Designing a minibinder against an Arachnia mycothiol maleylpyruvate isomerase domain

The target was the N-terminal domain of mycothiol maleylpyruvate isomerase from Arachnia.

Target sequence: MDTRITQFLGHVDTFTRRIANLETDRWENPSPCEGWSAKEVLDHVIDTQRDVFGNRGLELGPRPEGAPHEAWAAHAAAVRSAVTDEETLLATYDSFFGPTTLADTLLSFYRFDLIIHAWDIQRAAGNDLELSDTELAFLETCIPSWGDIFYQDGICKRPVEVPDDADRQTRVLALTGRRC

Starting binder sequence: MDSFRRFMLDFLYEFLRHFGDQGDPEVKEILDLFERFRESGDISEEDIRDLLKLINSYIKSNPDLKKAFQRFFRF

In silico complex, binder last:
């Protein structure tokens, strides 16, 4: 199995573990994504991934329903089945700056989505999810790439102030309007 | 150019091609900048910042386009 596909599945596994023990009543709590509960954040992660796969001709079957853990588990299982079609994931197609693949898209944008929203879901439950140094380095690369588009109304909140002695994670999440 | 930035710029190009008013001089200016960057093969950080400012301004000034963009991204 290609390294890119293995890495993406690893990120899916990490997200799965990060939401696995969230108590049922916590899914209804407000999240750092303004106007969204933890469940609505999860729905966004699921639906966005399904759109990306579908746009490249990979249908994941019916959109799972039910309790948040069960819906995610069913979605993640459909993703694992879909990525066994390595030829489709690795097929090059033209983009403006040259050939790209679905696998590269999943490792770029949807990795960002998985990191940020795992934190949001845990924060809704009252927890402070610790991000790895590798994840923080990835976010530090991604956030500036948007310029001011990132801060458009309805996309992401403006940066928040942090103490001069704030740790790396606090500083990185603050760029996304998130308070540790 | 790193993979996330490349993904984002590729997305913005395709988004403007599909949803932007192709007769609008502002869209034409933005798409011409994309083409010059691709042809030159040398895109500075300043050039990327300026391009993103133009795209941001265009999306903000067009409510239907802004709504379409928001369907793809929420953080």
């Amino acid at each position: 199995m290609d390294t890119r596909i293995t890495q993406f599945l690893g990120h899916v596994d990490t997200f799965t573990r990060r939401i696995a023990n969230l108590e049922t009543d916590r899914w209804e709590n407000p999240s750092p994504c303004e106007g969204w509960s933890a469940k609505e954040v999860l729905d966004h992660v699921i639906d966005t991934q399904r759109d990306v796969f579908g746009n490249r001709g990979l249908e994941l079957g019916p959109r799972p329903e039910g309790a948040p853990h069960e819906a995610w588990a069913a979605h993640a299982a459909a993703v694992r089945s879909a990525v066994t079609d390595e030829e489709t994931l690795l097929a090059t197609y033209d983009s403006f700056f040259g050939p790209t693949t679905l696998a590269d898209t999943l490792l770029s944008f949807y990795r960002f989505d998985l990191i940020i929203h795992a934190w949001d879901i845990q924060r809704a439950a009252g927890n402070d999810l610790e991000l790895s140094d590798t994840e923080l380095a990835f976010l530090e690369t991604c956030i500036p790439s948007w310029g001011d588009i990132f801060y458009q109304d309805g996309i992401c909140k403006r940066p928040v102030e942090v103490p001069d002695d704030a740790d790396r994670q606090t500083r990185v999440l603050a760029l996304t309007g998130r308070r540790c | 150019m790193d993979s996330f930035r490349r993904f984002m710029l590729d997305f913005l190009y395709e988004f403007l091609r599909h949803f932007g008013d192709q007769g609008d001089p502002e869209v034409k200016e933005i798409l011409d900048l994309f083409e010059r960057f691709r042809e030159s093969g040398d895109i500075s950080e300043e050039d990327i910042r300026d391009l993103l400012k133009l795209i941001n301004s265009y999306i903000k000034s067009n409510p239907d386009l802004k709504k379409a963009f928001q369907r793809f991204f929420r953080f």

All structures and binding outcomes described here were computed, not measured.

The first variant changed L to E at position 9, and its predicted association with the target was strongly disfavored relative to the starting design. In the binder's first helix, L9 had rested against target F97. No reliable pose emerged with glutamate, probably because a charge was poorly tolerated against that aromatic ring.

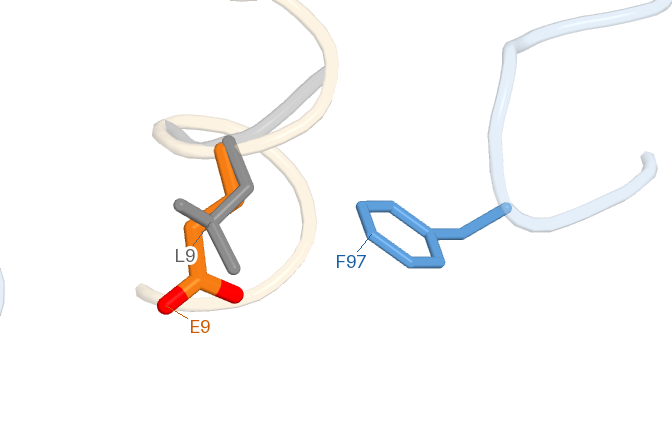
L to E at position 9 beside target F97, overlaid on the earlier design's pose, with the old side chain gray, the new one orange and target residues blue. Each close-up shows one of several predicted models, with close polar atoms joined by dashes; the description keeps to bonds found in a majority of the models.

With D to A at position 2, M to E at 8, F to N at 34 and R to I at 74, the modelled interaction was heavily disfavored. Binder D2 had only grazed the target, but M8 had lain against target S145 and W146, F34 against F96 and F97, and R74 had hydrogen-bonded to the E34 backbone. The variant had no dependable pose, and no single substitution could be blamed.

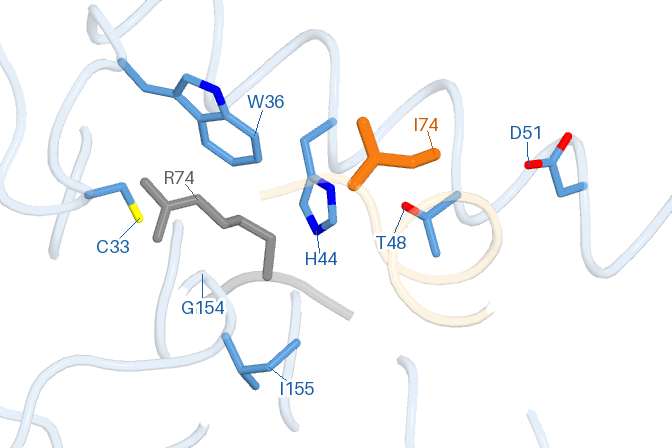
R to I at position 74, overlaid on the earlier pose near target C33, W36 and H44.

Changing F to P at position 4 gave a binder predicted to be about as good as the starting design, which remained the working design. Proline gave up target S108, F109 and C142 but kept S145 and W146, and its backbone hydrogen-bonded to W146. Small gains elsewhere, such as binder M8 reaching target I149, may have offset the lost ring.

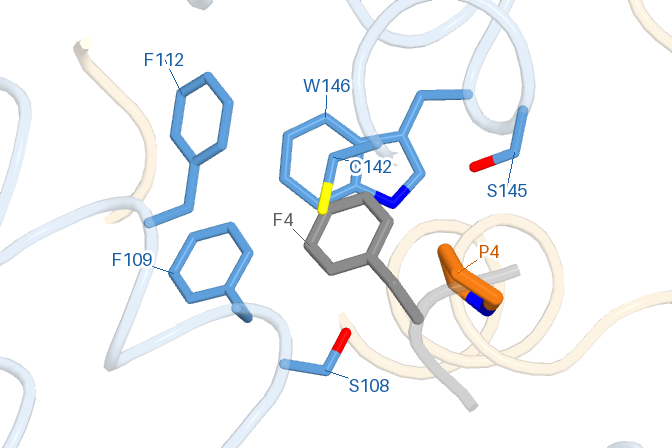
F to P at position 4, with target F109, C142, S145 and W146.

For R to Y at position 6, computed binding held steady, and the substitution was not kept. Tyrosine stayed against target F97 but lost arginine's hydrogen bonds to the backbone of G98 and P99. Those bonds seemed replaceable, perhaps because binder R5 gained one to the target S145 backbone.

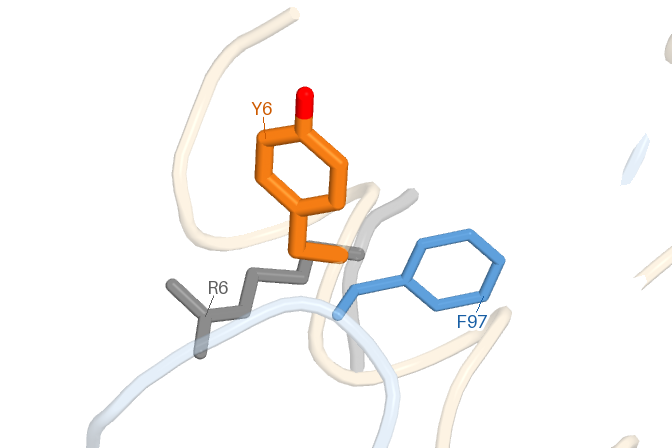
R to Y at position 6 beside target F97, with the old binder overlaid on the new pose.

R to K at position 5 was predicted to make the binder more potent, and this variant became the working design. Both side chains only brushed the target near S145, so the benefit was probably indirect. Binder D2 gained a hydrogen bond to target S145, while binder F4 reached target F138 and formed a backbone hydrogen bond with W146.

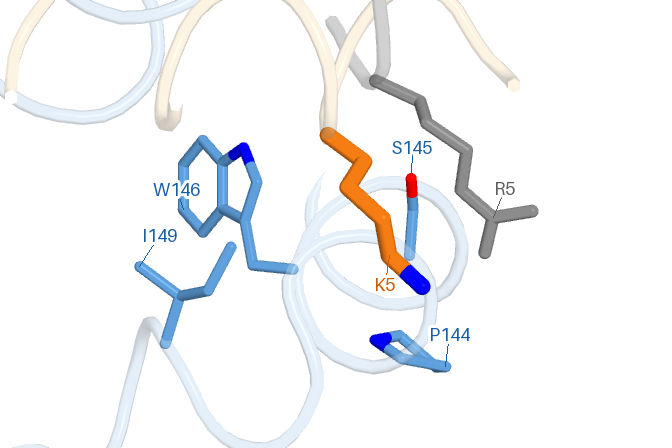
R to K at position 5, with target P144, S145, W146 and I149.

What F to L at position 69 did was reduce predicted binding. In the binder's fourth helix, phenylalanine had covered target G154 and I155, whereas the smaller leucine reached only I155. The newly gained contacts of binder D2 and F4 also disappeared, suggesting that the ring helped seat the whole binder.

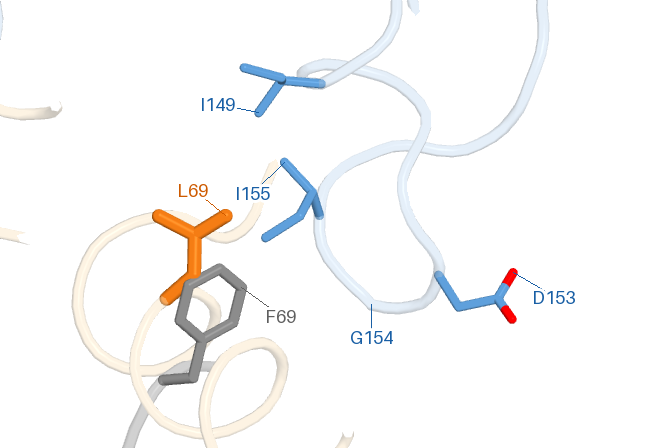
F to L at position 69, with target D153, G154 and I155.

For the binder carrying L to K at position 12, predicted association fell far below that of the working design. Binder L12 had made only glancing contact with target I149, yet lysine left no credible pose. A charge beside this nonpolar patch may have been costly, or the leucine may have supported the binder's own fold.

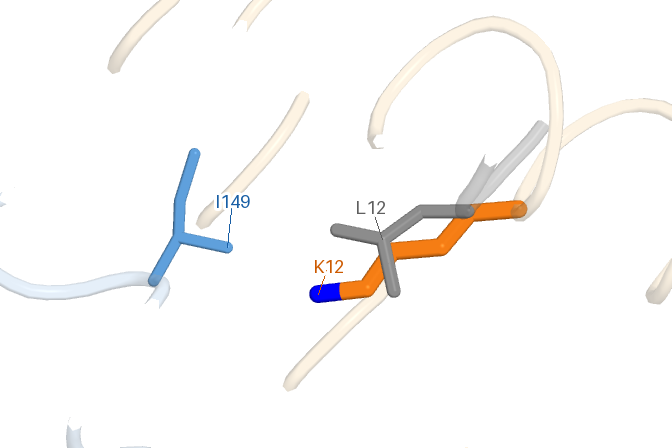
L to K at position 12, near target I149.

Under N to H at position 56, interaction with the target was predicted to be much weaker. Asparagine, in the binder's third helix, had just skimmed target Q152 and D153, and histidine settled against D153. Binder E45 also no longer sat close to the like-charged target D148. These contacts did not explain the drop.

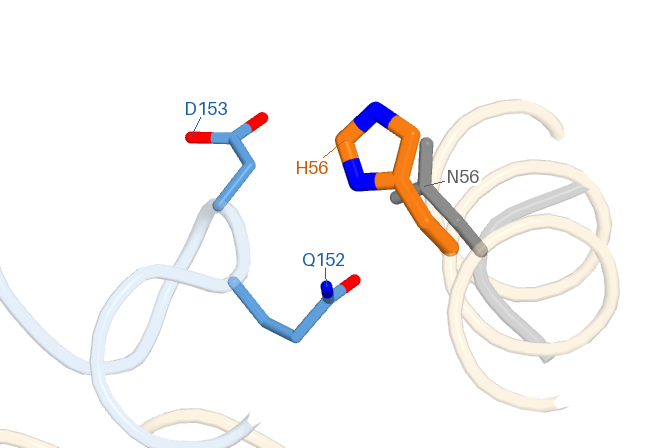
N to H at position 56, with target Q152 and D153.

The variant combining F to Y at position 7, Y to E at 13, E to R at 45 and F to L at 75 was a far worse binder in the model. Binder Y7 hydrogen-bonded to target Y110, R45 removed the like-charge pairing with target D148, and L75 added contacts with target F109 and R178. However, binder E13 largely lost tyrosine's contact with target F96, and binder F4 lost its backbone bond to W146. Trading a ring for a charge beside F96 was one plausible cause, but it was not tested alone.

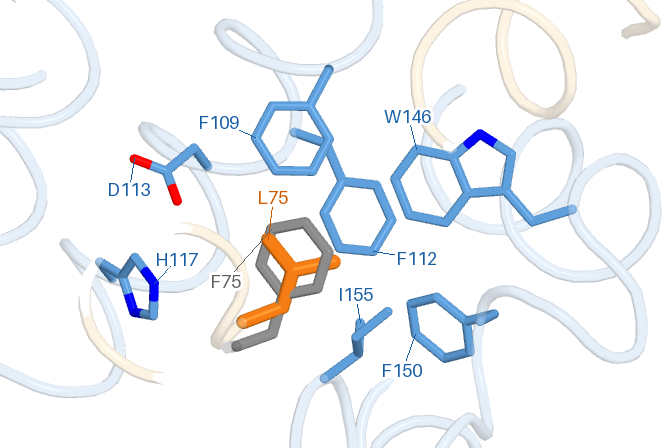
F to L at position 75 in the combined variant, with target F109, F112, F150 and I155.

For F to L at position 75 alone, predicted binding was much higher, and this became the working design. The binder's terminal leucine kept phenylalanine's contacts with target F112, D113, F150 and I155, including the backbone pairing with I155. It added F109, W146 and a backbone hydrogen bond to R178, while binder K66 formed a salt bridge with target D153. The smaller, branched side chain apparently fitted this aromatic pocket better, so the previous variant's loss likely came from its other substitutions.

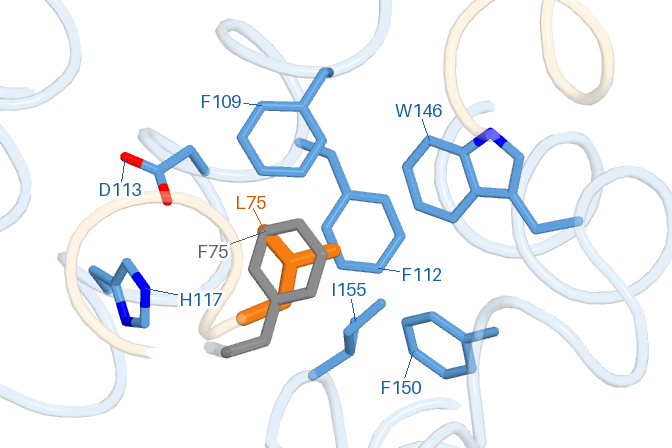
F to L at position 75 alone, with target F109, F112, W146, F150 and I155.

H to K at position 18 rendered the binder less potent in the prediction. Histidine had made no consistent target contact. Lysine formed a salt bridge with target D51, but binder R71 lost its own bridge to that residue, so the new pairing seemed only to displace an existing one.

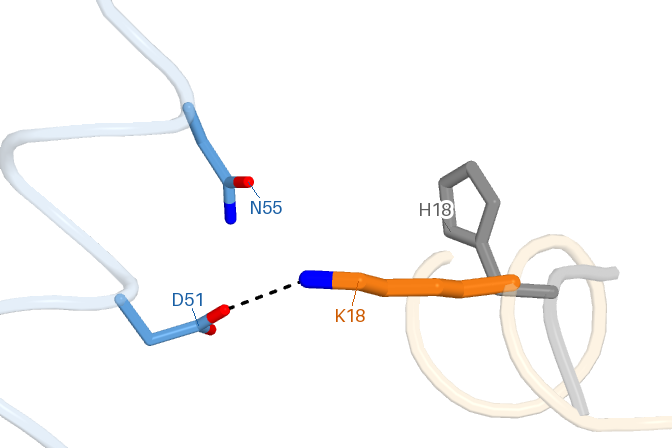
H to K at position 18, with target D51 and N55.

F to M at position 72 left computed binding essentially as it was, and was not adopted at this point. Phenylalanine had leaned on target D51, whereas the methionine residue made a backbone hydrogen bond to target T48. A ring against an acidic side chain was presumably worth little.

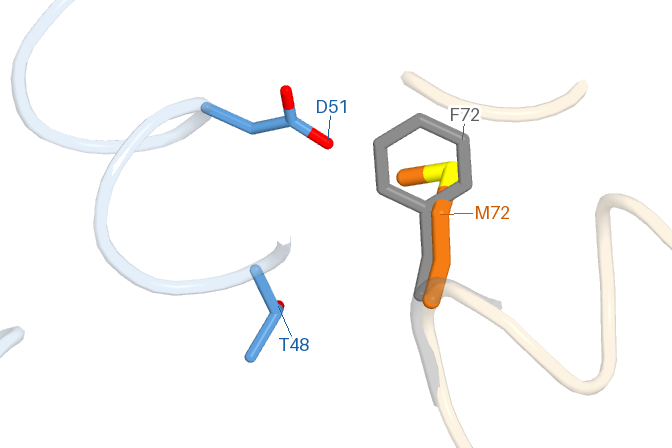
F to M at position 72, with target T48 and D51.

With F to I at position 7, F to L at 11, E to A at 29 and F to M at 72, predicted association was favored over the working design, and all four were carried forward. Binder I7 left target F109, kept T105 and reached D104 and S108. Binder L11 stayed against F109, A29 remained off the interface, and M72 again bonded to target T48. Binder F73 also reached F109, and L75 reached target I116. Smaller side chains may have eased crowding around F109, although no substitution could be credited individually.

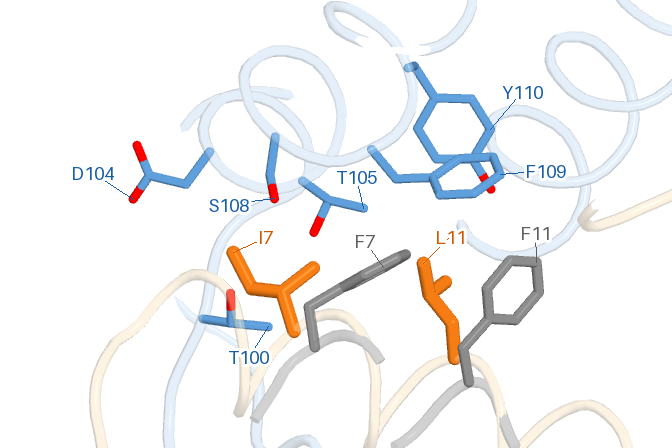
F to I at position 7 and F to L at position 11, with target D104, T105, S108 and F109.

When H to K at position 18 was tried on this new background, the modelled interaction was about unchanged, and histidine was retained. Lysine again took target D51 from binder R71, but now also hydrogen-bonded to target N55, which may have made the exchange an even one.

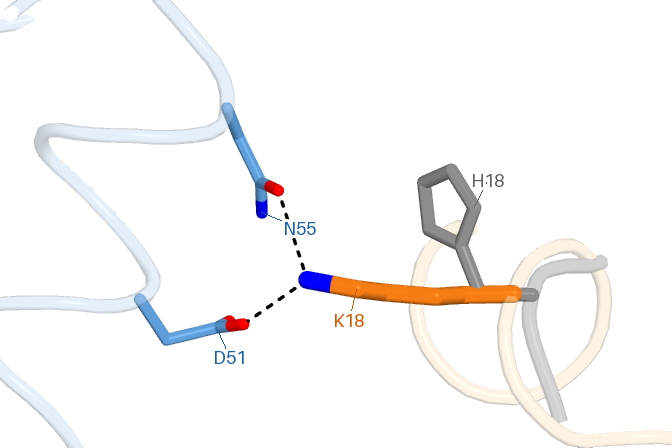
H to K at position 18 on the updated design, with target D51 and N55.

The variant with M to S at position 8, L to R at 12, L to A at 52 and F to L at 73 was predicted to bind far worse than the working design. Binder S8 lost most of methionine's reach across target F109, W146 and I149. Binder A52 gave up target D148 and I149, and L73 gave up I155. Binder R12 touched I155 and hydrogen-bonded to the I149 backbone, but like the earlier lysine it put a charge near nonpolar surface. Together the substitutions probably stripped too much hydrophobic contact.

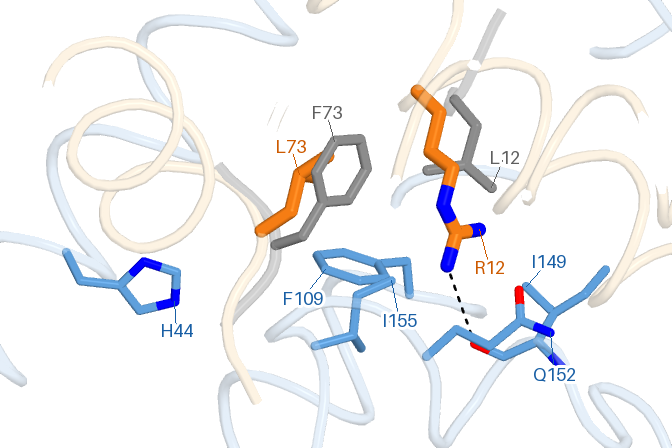
F to L at position 73 and L to R at position 12, with target F109, I149 and I155.

R to E at position 6, Y to W at 13, F to W at 34 and R to H at 71 together cut predicted binding sharply. Binder E6 lost the hydrogen bond to the target P99 backbone, W13 only brushed target F96, and W34 kept F96 but lost F97. Binder H71 hydrogen-bonded to target D47 but gave up the D51 salt bridge. The larger rings evidently covered F96 and F97 less well, though the individual costs could not be separated.

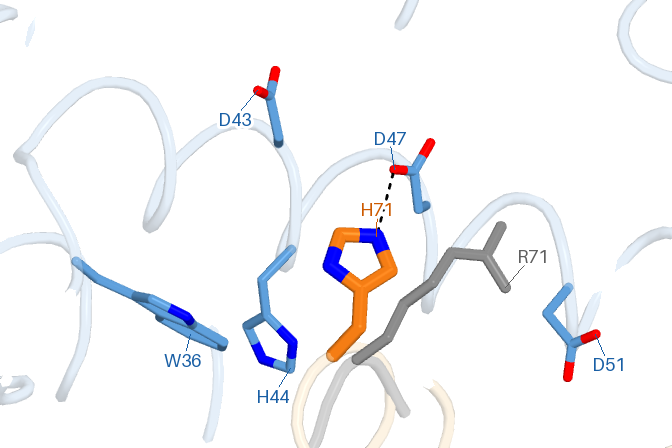
R to H at position 71, with target D43, H44, D47 and D51.

E to V at position 35 left the binder about equally potent in the prediction, and was not kept. In the binder's second helix, valine rested against target F96 where glutamate had only grazed it. This probably added little because binder Y13, F34 and R38 already contacted that ring.

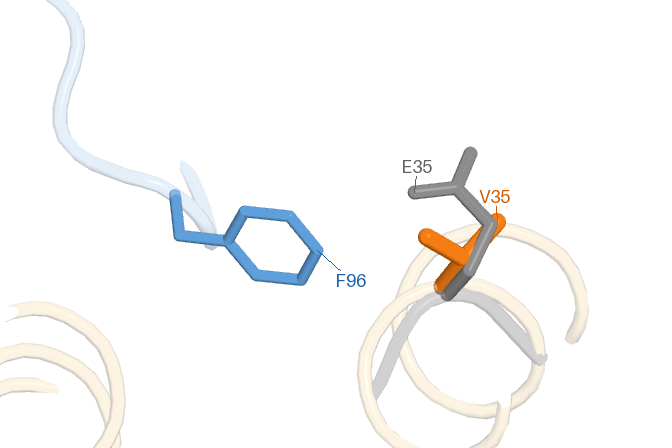
E to V at position 35, beside target F96.

The best design overall carried R to K at position 5, F to I at 7, F to L at 11, E to A at 29, F to M at 72 and F to L at 75. It had a confidently modelled interface and was predicted to bind far better than the starting design.

Final binder sequence: MDSFKRIMLDLLYEFLRHFGDQGDPEVKAILDLFERFRESGDISEEDIRDLLKLINSYIKSNPDLKKAFQRMFRL

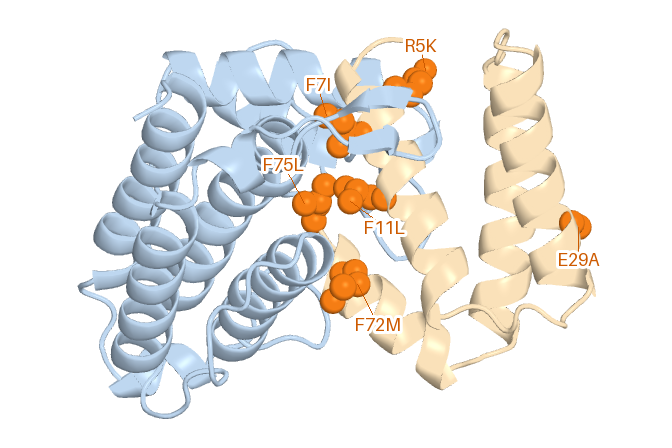
The final complex, with the target pale blue, the binder pale orange and side chains that differ from the start as orange spheres.

Overall, the predictions favored well-fitted hydrophobic side chains over sheer bulk. The clearest preference was leucine at binder position 75, among target F109, F112, W146 and F150, with its backbone bonded to I155 and R178. Target F96 and F97 were served by binder L9, Y13 and F34, with hydrogen bonds from D10. The surface formed by target F109, W146, I149 and I155 suited nonpolar residues at binder positions 8, 52 and 73 and a ring at 69. Aliphatic residues at 7 and 11 were favored as part of a group.

Among polar positions, the predictions favored lysine at binder position 5 and keeping R71 paired with target D51, while binder R74 hydrogen-bonded to target E34, H44 and H117. Positions 4, 6, 35 and 72 tolerated the single substitutions tried. The models argued against glutamate at 9, positive charge at 12, histidine at 56, a lysine at 18 competing for D51, and shrinking several hydrophobic contacts at once.